# Mutating a minibinder against an S4 domain protein

The target is an RNA-binding S4 domain-containing protein from the Terrabacteria group.

Target sequence: MKTIPITTEFIKLQDLMKLANVVETGGEAKERIQGGEVLVNGEVCTMRGKKIRPGDDVCFAGKHYTVKYAD

Starting binder: HNNQEEQEEEEKERDRMMFALLLEISESVDDVIDVVDRMMRAAGPGTGEYRRLSRIREALVGINRLLRGMYQAIAEYRLQQ

The predicted pose of the binder on its target:
């Protein structure tokens, strides 16, 4: 489980993947997401702009990511 | 009176604006990378144009890494407050 701090209300799934260093570009994130490789709260998510908030679980390649407010 | 708390809230608001802008910049860099990738496909591997575009793409990816580093540094600074 890796926790990514955010200061906004949410972060887009593609941006979370870039911040977590699991992809280098939004195009790479798009390919993984639209290819069905990413789960949000246990369900496949194909929306690269999916809004991820504290309490959401993102799973990619068997690893879990979450976000928390930094303030 | 809590002037310090008002100043802290204003700083948090400015941090939120800056984080949003950093993410927007990274998304715009991705748009440029997408254009460069299309141009590289049209040029074809083994051409001088492809090689020049590849160097530009590498630089754009480097910008994404710097933006991630700036986001992380600022977020860590806020956690110390």
């Amino acid at each position: 489980m890796k926790t990514i701090p955010i200061t906004t209300e949410f972060i887009k799934l593609q941006d979370l993947m870039k911040l977590a260093n699991v992809v280098e570009t939004g195009g790479e994130a798009k390919e993984r997401i639209q290819g069905g490789e990413v789960l949000v709260n246990g369900e496949v998510c194909t929306m690269r702009g999916k809004k991820i908030r504290p309490g959401d679980d993102v799973c990619f390649a068997g690893k879990h990511y979450t976000v928390k407010y930094a303030d | 009176h809590n002037n310090q708390e008002e100043q802290e809230e204003e700083e948090k608001e400015r941090d939120r604006m800056m984080f949003a802008l950093l993410l927007e910049i990274s998304e715009s860099v991705d748009d440029v990378i997408d254009v460069v990738d299309r141009m590289m496909r049209a040029a074809g591997p083994g051409t001088g144009e492809y090689r020049r575009l590849s160097r530009i793409r590498e630089a754009l990816v480097g910008i994404n890494r710097l933006l991630r580093g700036m986001y992380q540094a600022i977020a860590e600074y806020r956690l110390q407050q």

All structures and changes in binding described here are computed predictions, unconfirmed by measurement.

## Trial 1: R68K

Q: What does R68K do to the starting binder?

A: It is predicted to improve binding and becomes the parent, the best design so far. Like arginine, this helix 2 lysine rests on target L19 and hydrogen-bonds to N21. It adds a hydrogen bond to the target's K18 backbone, perhaps because its smaller charged tip fits better.

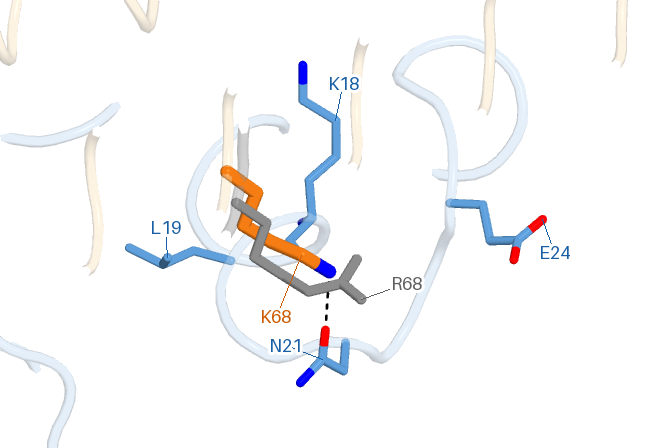
R68K near target K18, L19, N21 and E24, with the old side chain gray, the new one orange and target residues blue. Each close-up shows one of several predicted models, with close polar atoms joined by dashes; the text follows the consensus of the predictions, so the two can differ.

## Trial 2: E27D

Q: How does E27D, in helix 1, fare?

A: It is inferior to the parent by the score. The shorter acid trades a salt bridge with target K12 for one with K18. It stops packing against target K12 and D15, yet stays near D15's like charge.

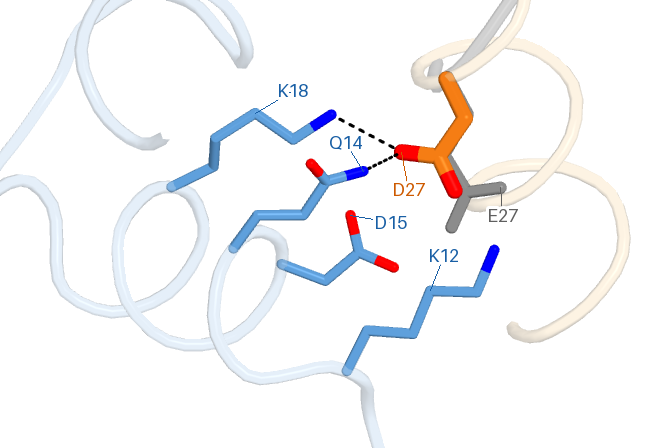
E27D with target K12, Q14, D15 and K18.

## Trial 3: E27D, E49R, I63L, N64Q

Q: What if E27D comes with E49R, I63L and N64Q?

A: The set is predicted to strengthen binding, and all four carry forward. Binder D27 now bridges both target K12 and K18 and hydrogen-bonds to Q14. In helix 2, Q64 grazes target K18 and E24, while R49 and L63 make no lasting contact. Aspartate's value apparently depends on its surroundings.

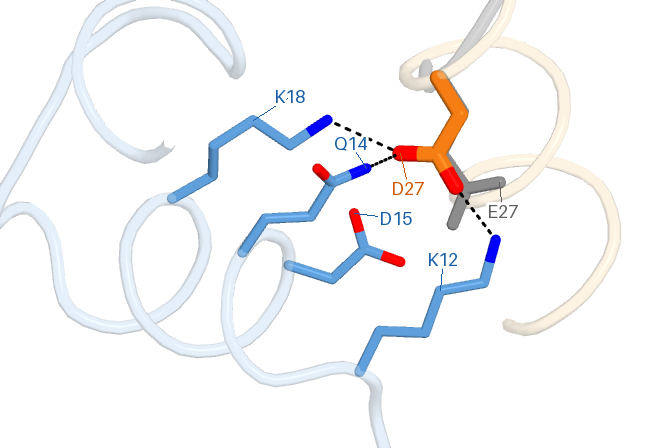
E27D with target K12, Q14, D15 and K18.

## Trial 4: D15E, R16A, R65Y, Y71F

Q: What follows from D15E, R16A, R65Y and Y71F?

A: Binding is predicted to weaken greatly. A16 loses arginine's hydrogen bond to target Y69, and Y65 reduces a salt bridge with target E24 to a hydrogen bond. Binder E15 and F71 keep their predecessors' contacts. The lost arginines are plausible causes, though neither is isolated.

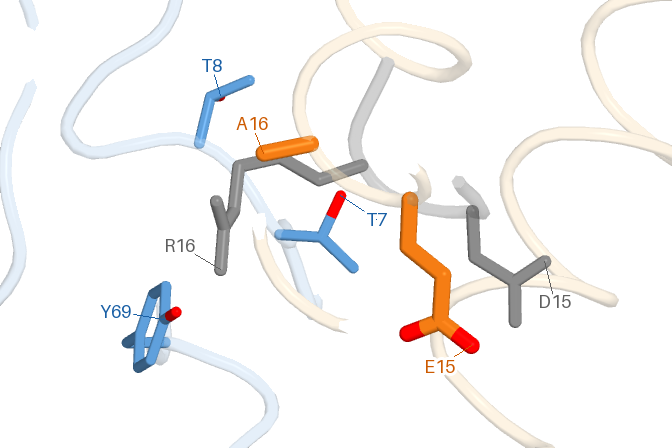
R16A and D15E with target T7, T8 and Y69.

## Trial 5: R16K, F19W, R41E, Q72E

Q: How do R16K, F19W, R41E and Q72E compare with the parent?

A: Together they are far inferior by the score. E72 gives up glutamine's hydrogen bonds to target N21 and the L19 backbone; a charged carboxylate cannot donate such bonds. Binder W19 trades target T8 for L19, K16 shifts to target T7 and A70, and E41 has no stable contact. Blame cannot be assigned to one mutation.

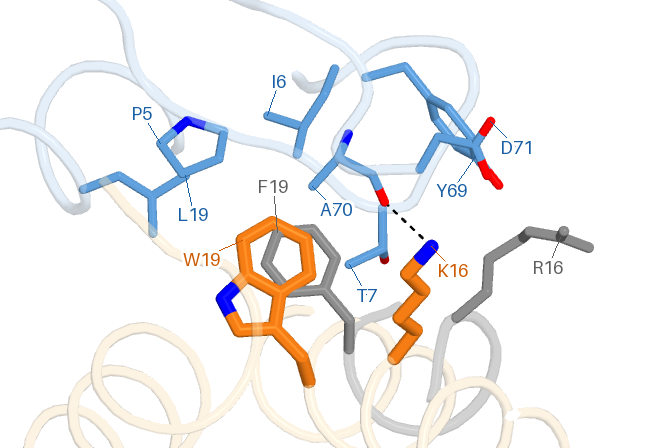
F19W and R16K with target I6, T7, L19, Y69 and A70.

## Trial 6: Q64N

Q: What happens when Q64N restores the original asparagine?

A: The reversal is predicted to impair binding. The shorter amide still brushes target E24 but no longer reaches K18. This suggests Q64 contributed in trial 3, though such faint contacts hardly explain why.

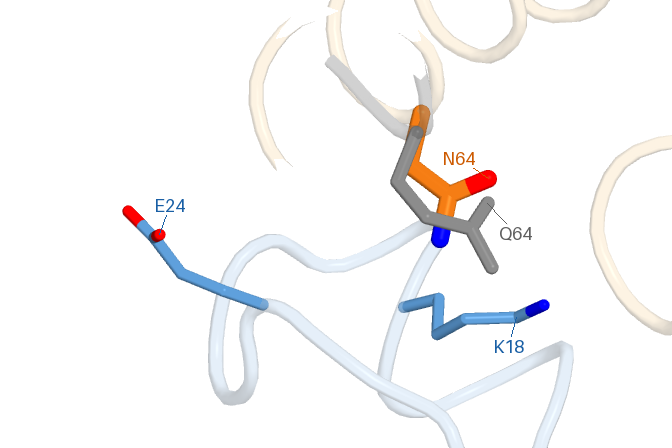
Q64N with target K18 and E24.

## Trial 7: V61A

Q: What does V61A do in helix 2?

A: It is predicted to weaken binding. Valine lightly touches target E24 and T25, whereas alanine holds no contact. Even this marginal packing may be useful.

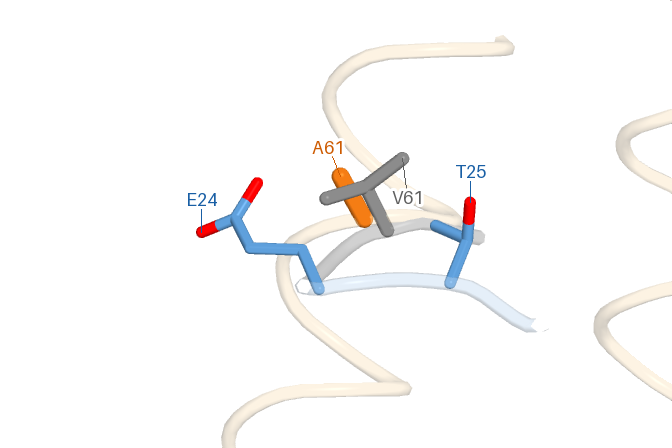
V61A with target E24 and T25.

## Trial 8: R16G, V61F, R65L, R78K

Q: How does the parent respond to R16G, V61F, R65L and R78K?

A: Predicted binding is greatly impaired. F61 packs against target T25 and K78 gains a salt bridge with target D71. However, G16 loses the bond to target Y69, and L65 the bridge to E24. These losses, or glycine loosening helix 1, may outweigh the gains.

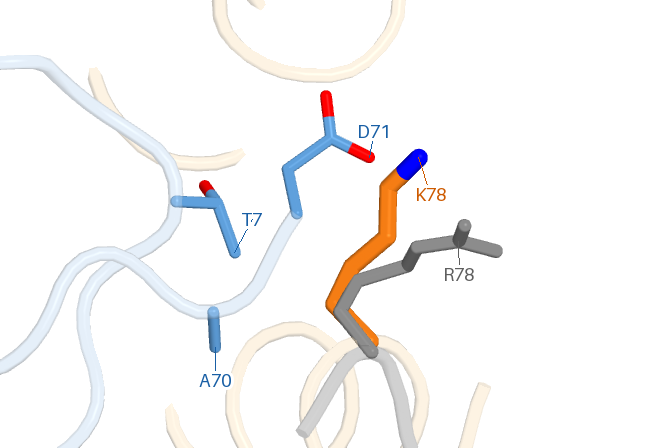
R78K with target T7, A70 and D71.

## Trial 9: L23F, D27N, Q72L, R78N

Q: What is the effect of L23F, D27N, Q72L and R78N?

A: They are predicted to weaken binding sharply. Neutral N27 replaces the salt bridges to target K12 and K18 with a hydrogen bond to K18. L72 packs against target P5 and L19 but drops glutamine's hydrogen bonds. F23 loses target I11, and N78 loses T7. Any of these could contribute.

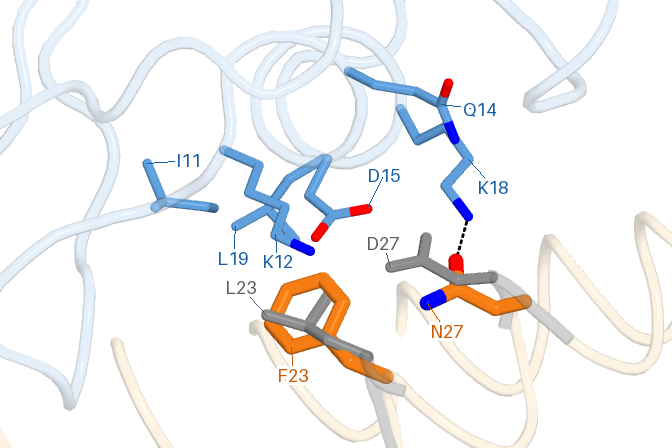
D27N and L23F with target I11, K12, Q14, D15 and K18.

## Trial 10: D27S, I33M, E76D, R78N

Q: What comes of D27S, I33M, E76D and R78N?

A: The variant is far inferior by the score and cannot be placed reliably on the target. Removing D27's charge beside target K12 and K18 is a likely factor. R78's packing on target T7 and A70 may also matter, while binder I33 and E76 only skim the target in the parent.

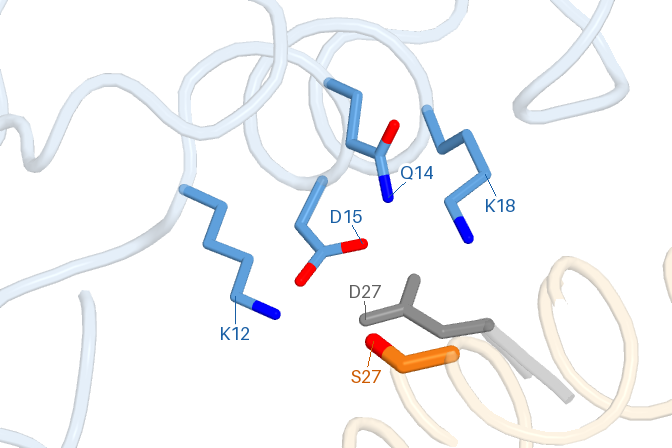
D27S with target K12, Q14, D15 and K18.

## Trial 11: F19Y

Q: What does F19Y change in helix 1?

A: Predicted binding is about the same, so the parent stays. Tyrosine covers target I6, T7 and T8 as phenylalanine does, and its hydroxyl brings no evident benefit.

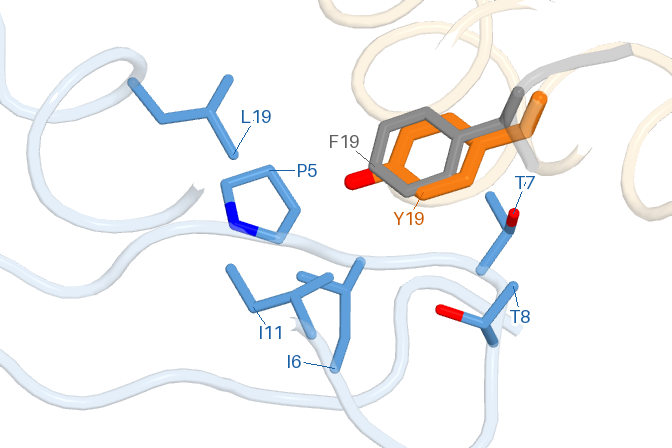
F19Y with target I6, T7, T8 and I11.

## Trial 12: D30S

Q: How does D30S, in helix 1, turn out?

A: It is predicted to impair binding severely, leaving no dependable model of the complex. The parent's D30 forms a salt bridge with target K18 and hydrogen-bonds to the backbone of G26, in a target helix. Short, neutral serine probably cannot fill both roles.

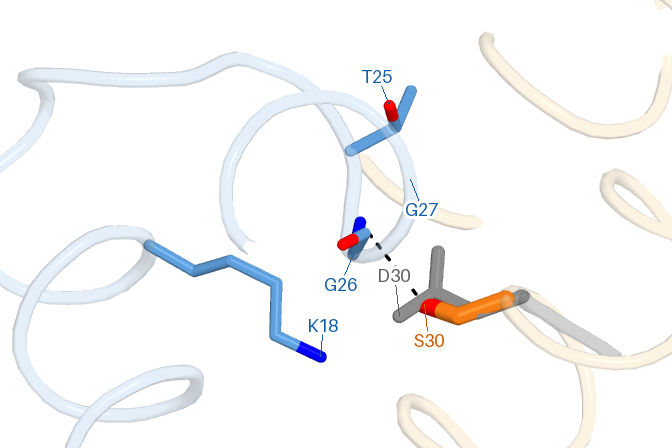
D30S with target K18, T25, G26 and G27.

## Trial 13: Y71W

Q: What does Y71W do in helix 2?

A: By the score, it is inferior. Both rings lie against target L19, but binder Q72 loses its bond to that leucine's backbone, and L23 loses target I11. The bulkier ring may disturb the fit.

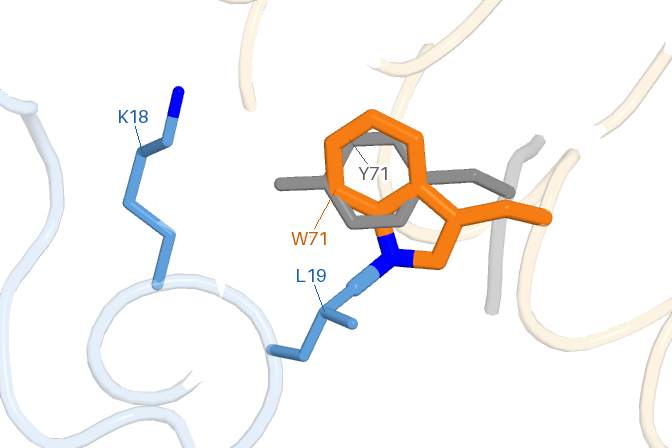
Y71W with target K18 and L19.

## Trial 14: F19Q

Q: How does F19Q affect the parent?

A: It is predicted to weaken binding. Glutamine hydrogen-bonds to target T7 but gives up packing against I6 and T8. The ring's broad surface seems worth more than that bond.

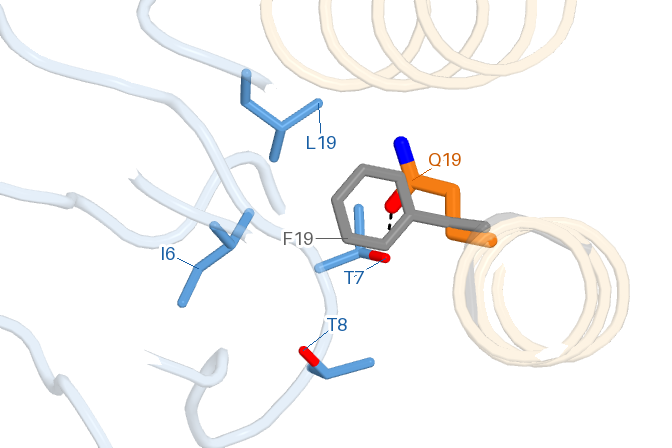
F19Q with target I6, T7 and T8.

## Trial 15: D30I

Q: What is the result of D30I?

A: It is far inferior by the score, and its placement is uncertain. Isoleucine can neither pair with target K18 nor accept a hydrogen bond from G26, suggesting that bulk cannot replace the acid.

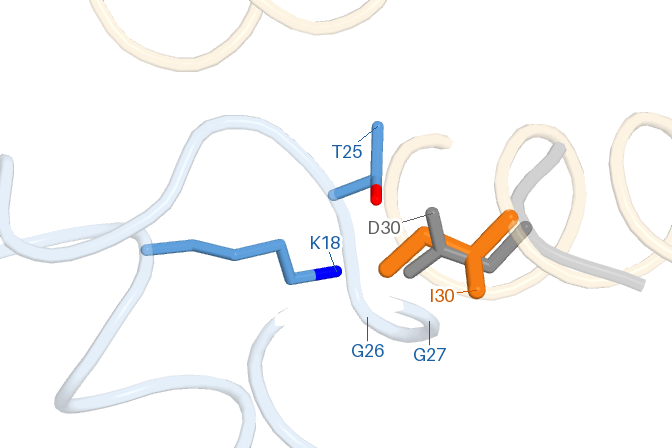
D30I, laid onto the parent's pose, with target K18, T25, G26 and G27.

## Trial 16: A75Y

Q: How does A75Y fare in helix 2?

A: It is predicted to impair binding greatly. Tyrosine keeps alanine's contact with target P5 and adds A70, but binder F19 loses target I6 and T8, and binder K12 its salt bridge to target D71. The ring may wedge the partners apart.

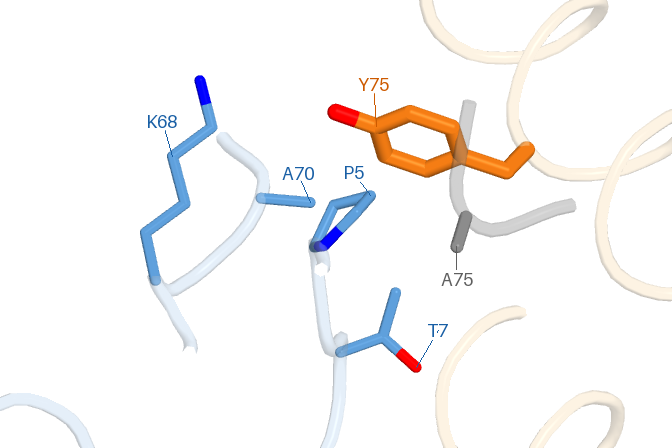
A75Y with target P5, T7, K68 and A70.

## Trial 17: F19Y, D30N, E76D, R78E

Q: What do F19Y, D30N, E76D and R78E do together?

A: Binding is predicted to weaken drastically, with no trustworthy binding position. F19Y alone is neutral, and binder E76 merely grazes target P5. Suspicion falls on removing D30's charge beside target K18, or reversing R78's near the target's acidic D71.

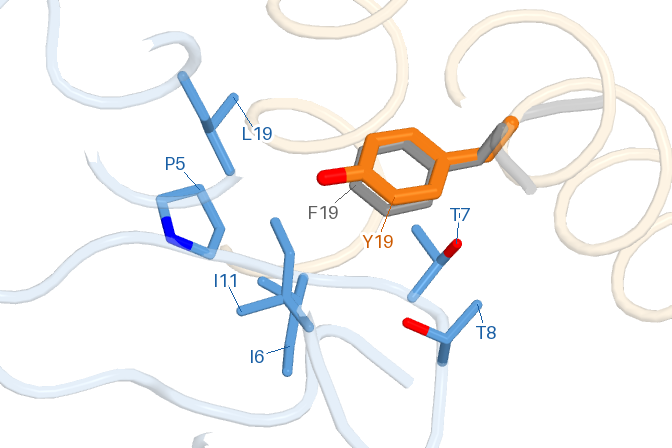
F19Y, laid onto the parent's pose, with target I6, T7, T8 and I11.

## Trial 18: S26A

Q: What follows from S26A in helix 1?

A: Predicted binding is much weaker. Removing the hydroxyl deletes a hydrogen bond to target K18, and binder Q72 also loses its bond to target N21. The lysine appears to need a polar partner here.

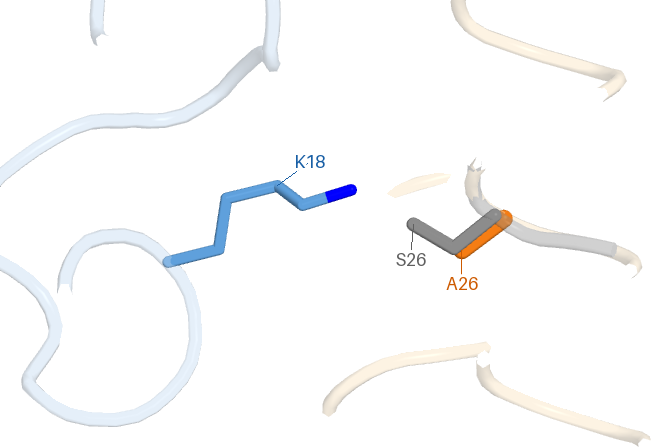
S26A with target K18.

## Trial 19: Y71I

Q: How does Y71I compare with the parent?

A: It is superior by the score and carries forward. Isoleucine still packs against target L19, while binder K68 regains that leucine and binder F19 reaches target I11. Binder L23 loses I11, and Q72 its bond to target N21. A compact hydrophobic side chain may let its neighbors settle better.

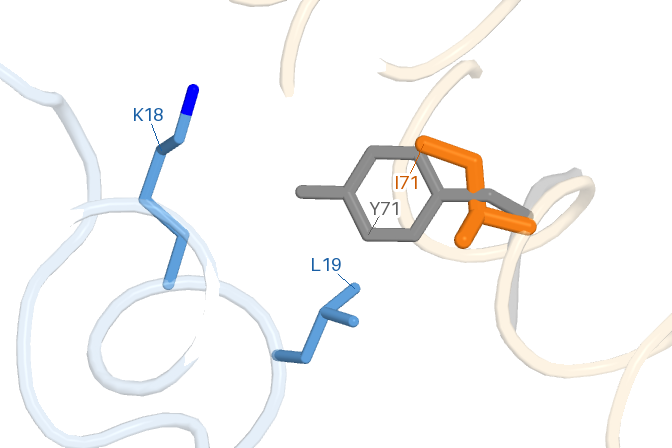
Y71I with target K18 and L19.

## The resulting design

The best design carries E27D, E49R, I63L, N64Q, R68K and Y71I. It is far superior to the start by the score, and its interface is predicted with confidence.

Final binder: HNNQEEQEEEEKERDRMMFALLLEISDSVDDVIDVVDRMMRAAGPGTGRYRRLSRIREALVGLQRLLKGMIQAIAEYRLQQ

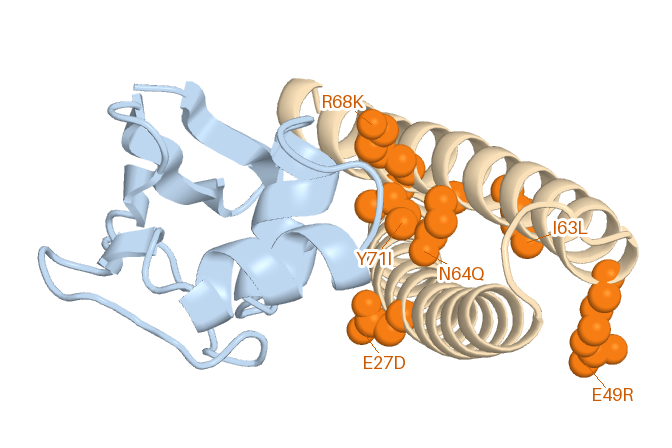
The final complex, with the target pale blue, the binder pale orange and side chains that differ from the start as orange spheres.

## What this target wants

The predictions favor polar partners around target K18: binder S26, D30 and, in the context of trial 3, D27, which also pairs with target K12. They favor phenylalanine or tyrosine at binder position 19 against target I6, T7 and T8, isoleucine at 71 against target L19, and small alanine at 75 against target P5.

Binder K68, Q64 and V61 each outperform the alternative tested singly. Support for keeping binder R16, R65, Q72 and R78 is less direct, since they change only in groups.

On these predictions, avoid removing the acid at binder position 30, the hydroxyl at 26 or the ring at 19, and avoid tryptophan at 71 or tyrosine at 75. Added contacts are no guarantee of a better design when the existing ones are disturbed.